# An antibody Fv against a helical face of a BON domain protein

The surface this binder covers is mostly helical. One helix presents a tyrosine among arginines and acidic residues, and it is flanked by the N-terminal methionine and by a pair of glutamates on another helical stretch. The target is a BON domain-containing protein from Streptomycetaceae, and the binder is an antibody Fv.

Target sequence: MTGADTTEYRVARLRERLAADPTAELGVRAEARGDGVLLTGTVPTAGCREEILRVAREELGDVPLRSDLVLADATAPDHPEDLA

Starting design: VH: QVQLVQSGAEVKKPGASVKVSCKASGYTFTFPSLNWMRQAPGQGLEWMGWILRKSQITKYADKFQGRVTFTLDTSISTAYMELSRLRSDDTAVYYCAREHIRSPNLDYWGQGTLVTVSS VL: DVVMTQSPLSLPVTLGQPASISCRSSQSLLLSGERILLHWYLQKPGQSPQLLIYKASNRDSGVPDRFSGSGSGTDFTLKISRVEAEDVGVYYCMQSLQLPLTFGQGTKLEIK

All structures and outcomes here are computed predictions about the interface, not measurements. Binder residues carry H: for the heavy chain or L: for the light chain, and target residues have no prefix. Numbering is sequential along each chain. Each variant is built on the running best and compared with it.

## CDR-L1 and two heavy-chain prolines

The first change is L:L31->H, in CDR-L1, where the leucine rests against G61 in a target loop. Predicted affinity for this variant goes up, and it becomes the running best. The histidine lies against R10 and hydrogen-bonds to the backbone of E58 and E59. A ring with polar atoms probably suits this charged edge better than leucine does.

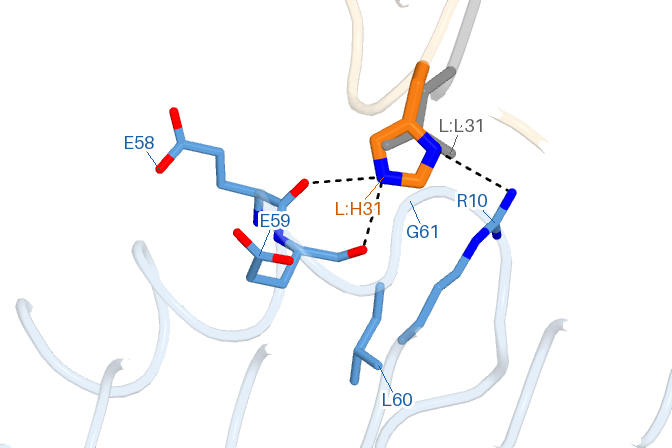
L:L31->H near R10, E58, E59, L60 and G61, with the old side chain in gray, the new one in orange and target residues in blue. The close-ups each come from a single predicted structure, whose polar contacts are dashed; the discussion ignores those that don't recur across predictions.

H:P104->D replaces a CDR-H3 proline that sits against R13. Binding after this change is predicted to be reduced, so the proline stays. The aspartate forms salt bridges with R10 and R13, but it also lies near the negative E59, and the backbone of L:L99 loses its hydrogen bond to T6. Repulsion and the loss of proline's rigidity may outweigh the new charge pairs.

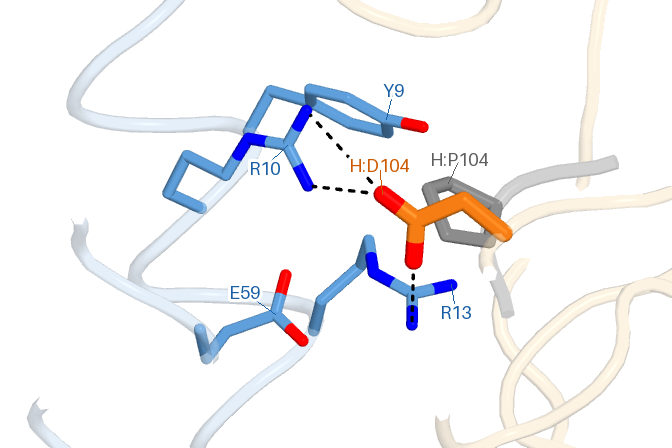
H:P104->D with Y9, R10, R13 and E59 of the target.

H:P32->Q changes a CDR-H1 proline that touches E16. In this variant, the modelled bond with the target is weaker than in the running best, and the change is dropped. The glutamine cannot be placed reliably, so contacts do not explain the result.

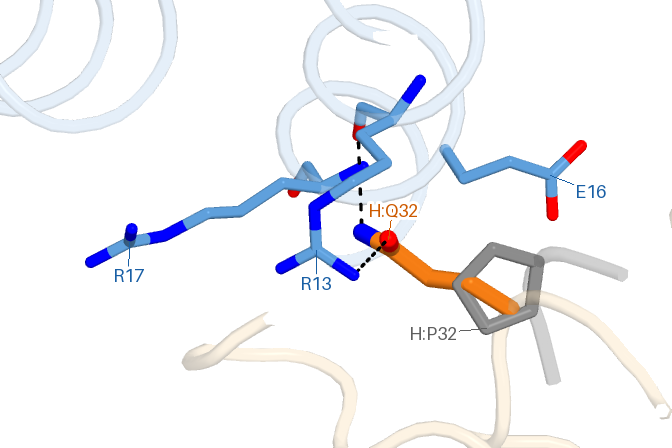
H:P32->Q with R13, E16 and R17 of the target.

## The helix face from Y9 to E16

H:L52->F alters a CDR-H2 leucine that contacts A12. With phenylalanine in place, the binder is expected to hold the target more tightly, and the change is kept. The ring reaches Y9, A12, R13 and E16. Elsewhere, H:D62 settles against M1 and L:Q98 loses touch with T6. Alanine's small side chain leaves room on a helix face, and the larger ring probably fills that room better.

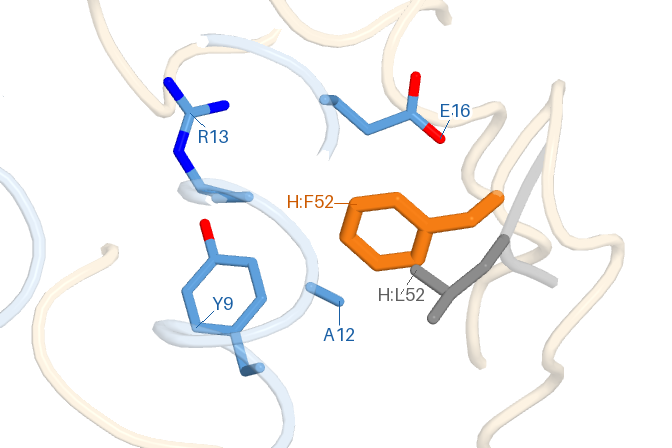
H:L52->F beside Y9, A12, R13 and E16.

H:E99->R reverses a charge in CDR-H3. The glutamate lies against Y9 and R13, with a hydrogen bond to the first and a salt bridge to the second. With arginine here, affinity is predicted to fall sharply, and the glutamate is retained. The arginine's position is too uncertain to read, but a likely cost is that the positive R13 loses its partner and faces a like charge.

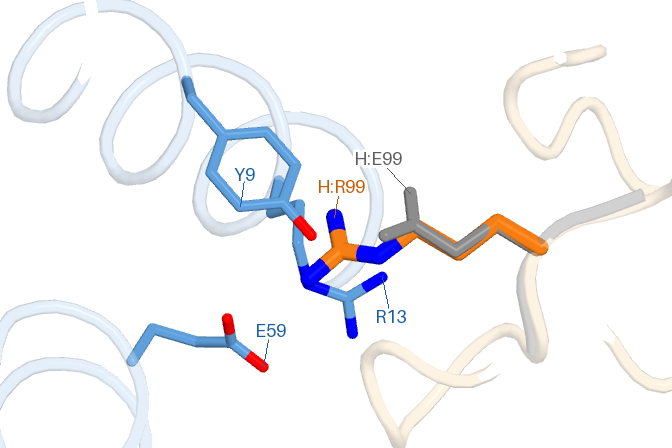
H:E99->R laid onto the earlier design's pose, with Y9, R13 and E59.

The next variant combines H:K54->R, H:Q56->R and L:L101->F. In CDR-H2, H:K54 touches E16 and hydrogen-bonds to it through the binder's backbone. Neither nearby H:Q56 nor L:L101 in CDR-L3 has a lasting contact with the target. Predicted affinity rises, and all three changes are carried forward.

H:R54 keeps the lysine's contacts, adds a salt bridge with E16 and reaches A19. L:F101 meets Y9, while H:R56 still finds no regular partner. L:L99 also settles against T6, and L:H31 loses its hydrogen bonds to E58 and E59. The salt bridge and the aromatic contact are both plausible contributors, but their effects cannot be separated.

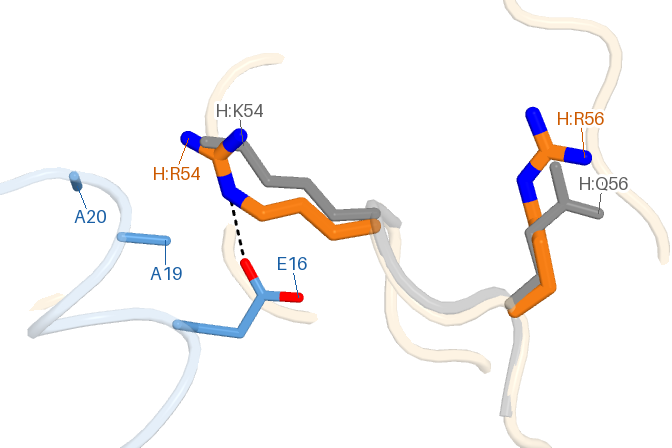
H:K54->R and H:Q56->R with E16, A19 and A20.

## The acidic edge at E58 and E59

L:H31->F returns to CDR-L1, where the histidine now touches R10, E59 and G61 and hydrogen-bonds to the backbone of G61. Computed binding after this change is about the same, and the histidine stays. Phenylalanine gives up the hydrogen bond but covers the same residues plus L60. Since the two rings perform alike, the earlier gain over leucine may owe more to shape than to polarity.

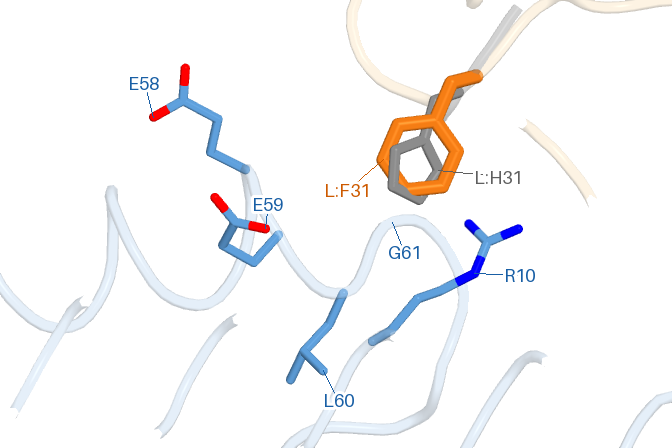
L:H31->F among R10, E58, E59, L60 and G61.

L:R35->T shortens another CDR-L1 residue. The arginine forms a salt bridge with E59, touches E58 and hydrogen-bonds to its backbone, and lies near the positive R17. In this variant, the predicted bond with the target is about as strong as in the running best, which keeps its arginine. Threonine makes no persistent contact, while L:H31 regains its hydrogen bond to E59. The arginine's attractions may be largely offset by repulsion from R17 and the cost of shedding water.

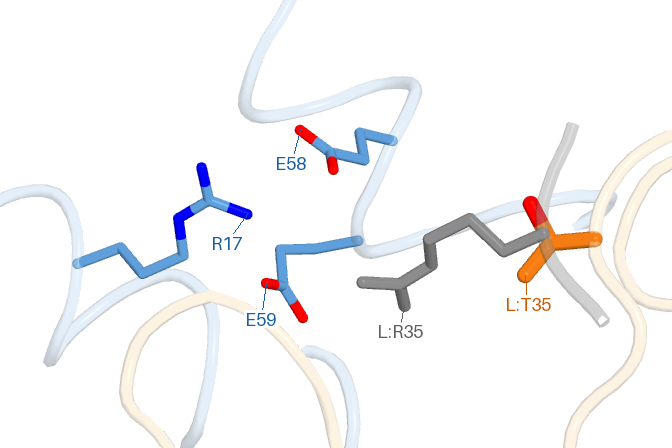
L:R35->T with R17, E58 and E59.

## Around Y9, R10 and R13

H:W50->Y, H:I57->L and L:L97->Q come together. In CDR-H2, H:W50 rests on Y9 and H:I57 has no consistent target contact. In CDR-L3, the backbone of L:L97 hydrogen-bonds to R10. Once these changes are made, the binder is predicted to grip the target more tightly, and all three are kept.

H:Y50 and L:Q97 preserve the old contacts, H:L57 reaches E8, and the backbone of H:R102 gains a hydrogen bond to R17. The wider footprint may explain the gain, though no single change can take the credit.

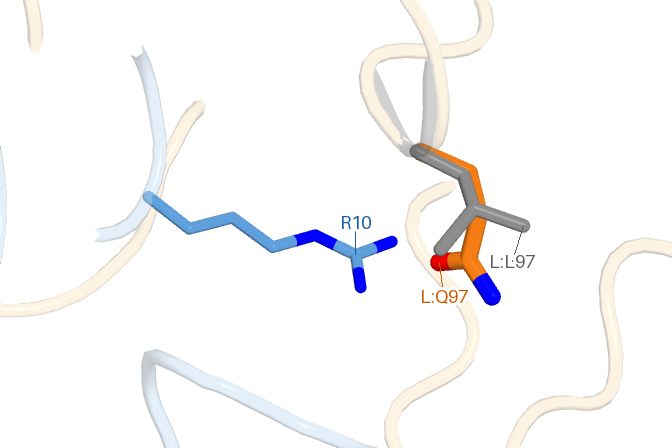
L:L97->Q beside R10.

Another variant joins H:E99->G, L:R35->H and L:Q97->E. Beforehand, H:E99 holds Y9 and R13, L:R35 engages E58 and E59, and the backbone of L:Q97 bonds to R10. With this combination, affinity is expected to decrease, and none of the changes is kept.

H:G99 loses the glutamate's contacts, and L:H35 touches only E58. New salt bridges appear between L:E97 and R10 and between L:K55 and E58, but they seem not to compensate. Given the earlier result at H:99, removal of the glutamate is the leading suspect, although this variant does not isolate it.

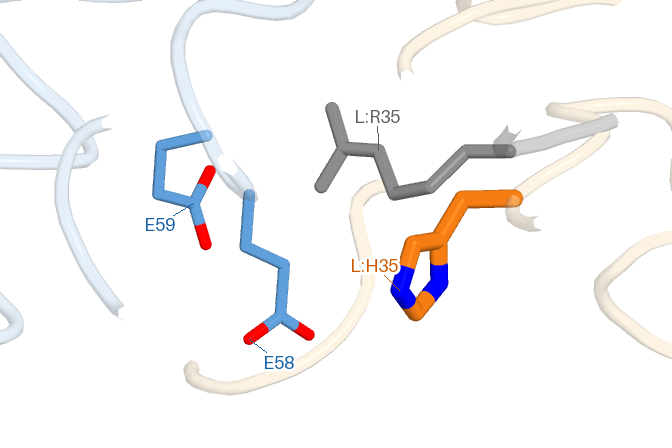
L:R35->H beside E58 and E59.

H:F52->L, H:S103->T and L:R35->N are also tried as a group. H:F52 spans Y9, A12, R13 and E16, H:S103 in CDR-H3 just grazes R13, and L:R35 engages the two edge glutamates. Predicted affinity goes down, and the running best stands.

H:L52 keeps A12 and E16 but no longer reaches Y9 or R13, and H:E99 fits less closely against R13. H:T103 and L:N35 only brush R13 and E58, respectively. Losing the ring is the likeliest cause, since phenylalanine outperforms leucine there as a single change, while replacing L:R35 with threonine makes little difference.

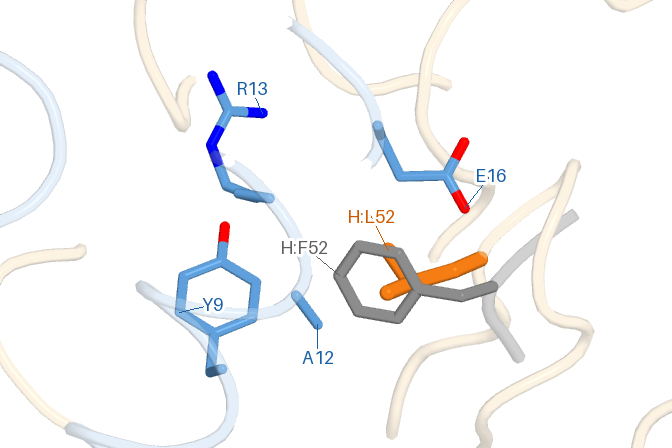
H:F52->L with Y9, A12, R13 and E16.

H:E99->Y puts an aromatic ring in place of the glutamate that bonds to Y9 and R13. Modelled binding after this change is greatly reduced, and the variant is set aside. Tyrosine still touches both residues, but the hydrogen bond and salt bridge are gone. H:F52 also loses Y9, and the backbone hydrogen bonds from H:R54 to E16 and from H:H100 to R13 disappear. Arginine, glycine and tyrosine all lack the carboxylate, which suggests that this site depends on that group and that bulk cannot replace it.

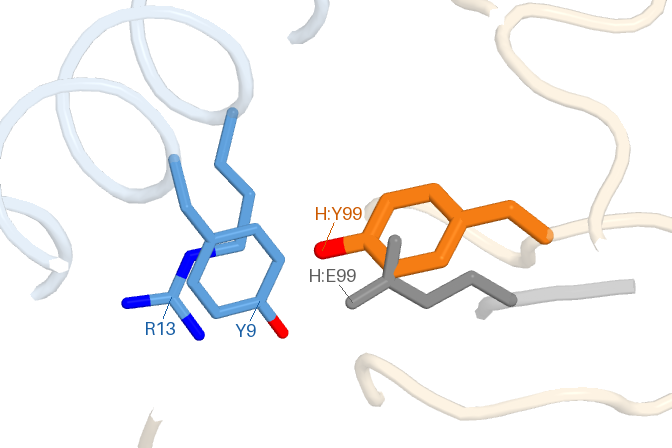
H:E99->Y beside Y9 and R13.

## CDR-H3 and neighbouring loops

H:H100->N changes a CDR-H3 residue whose backbone hydrogen-bonds to R13. In this variant, computed binding is about as strong as in the running best, so the histidine remains. Asparagine makes the same bond, probably because a main-chain contact can survive a modest change of side chain.

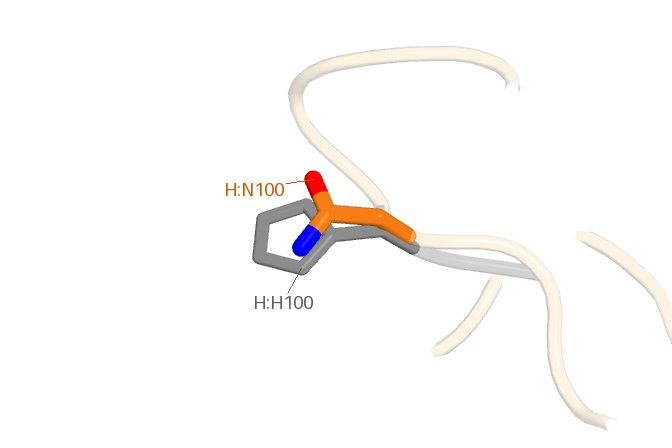
H:H100->N, with no target residue close enough to be drawn.

H:H100->Y, H:P104->W and L:L99->Y introduce three large aromatic side chains. H:H100 and H:P104 both contact R13. L:L99, in CDR-L3, nestles among M1, D5, T6 and Y9, and its backbone hydrogen-bonds to T6. With these changes in place, the binder is predicted to hold the target far more loosely, and all three are discarded.

H:W104 touches R13 and hydrogen-bonds to E59, but H:Y100 loses the backbone bond to R13. L:Y99 contacts only Y9 and R13, and H:W47, H:K59 and H:D62 each lose a contact with M1. The combined bulk may shift the binder away from the target's N-terminus, though the share of each change is unknown.

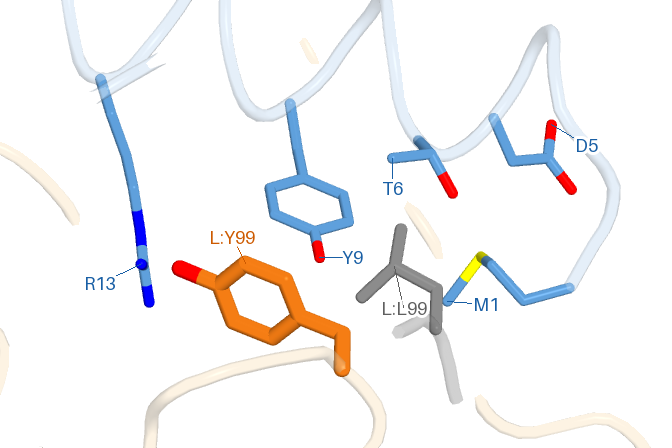
L:L99->Y with M1, D5, T6, Y9 and R13.

H:Y50->F removes the hydroxyl from a CDR-H2 ring that rests on Y9. Affinity is expected to stay roughly where it is, and the tyrosine is retained. Phenylalanine also rests on Y9, while H:K59 gains contact with E8 and H:R102 loses its backbone bond to R17. The ring appears to matter more than its hydroxyl.

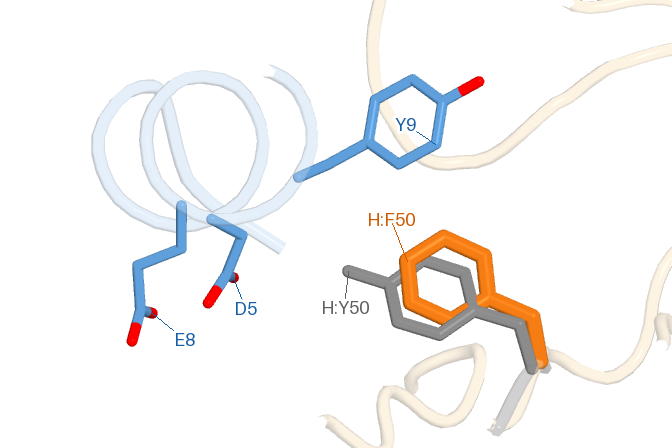
H:Y50->F near D5, E8 and Y9.

## What this surface wants from a binder

The best design overall carries H:W50->Y, H:L52->F, H:K54->R, H:Q56->R, H:I57->L, L:L31->H, L:L97->Q and L:L101->F. It is predicted to bind far better than the starting design, and its interface is modelled with confidence.

Final design: VH: QVQLVQSGAEVKKPGASVKVSCKASGYTFTFPSLNWMRQAPGQGLEWMGYIFRRSRLTKYADKFQGRVTFTLDTSISTAYMELSRLRSDDTAVYYCAREHIRSPNLDYWGQGTLVTVSS VL: DVVMTQSPLSLPVTLGQPASISCRSSQSLLHSGERILLHWYLQKPGQSPQLLIYKASNRDSGVPDRFSGSGSGTDFTLKISRVEAEDVGVYYCMQSQQLPFTFGQGTKLEIK

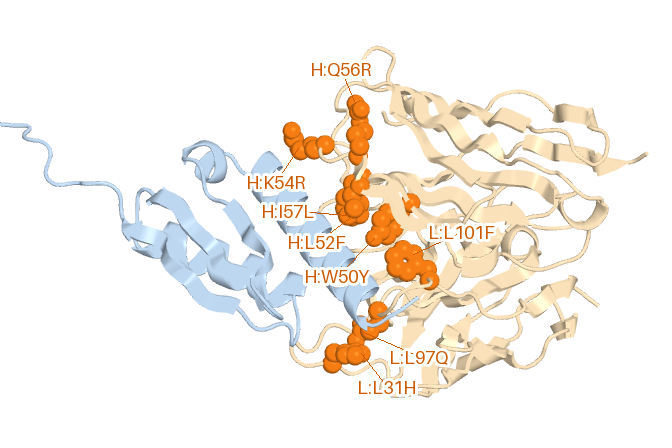
The whole final complex, with the target in pale blue, the binder in pale orange and the side chains that differ from the start as orange spheres.

The predictions favor a binder centred on Y9 and R13, with glutamate at H:99 bonding to both and phenylalanine at H:52 lying across the helix over A12. Tyrosine and phenylalanine serve about equally at H:50. Arginine at H:54 against E16, phenylalanine at L:101 against Y9 and leucine at H:57 against E8 belong to favored combinations, but none is tested alone. Leucine at L:99 helps cover the N-terminus, together with framework residues H:W47 and H:D62.

At the acidic edge, the predictions favor a flat ring at L:31, either histidine or phenylalanine, although the histidine's contacts vary from model to model. They tolerate threonine at L:35 and, in CDR-H3, asparagine at H:100.

They disfavor replacing H:E99, trading the prolines at H:32 and H:104 for glutamine and aspartate respectively, and placing large rings at H:100, H:104 and L:99 together. On this surface of mixed charge, a new salt bridge does not ensure better predicted binding, and it has to be weighed against nearby like charges and the contacts that are lost.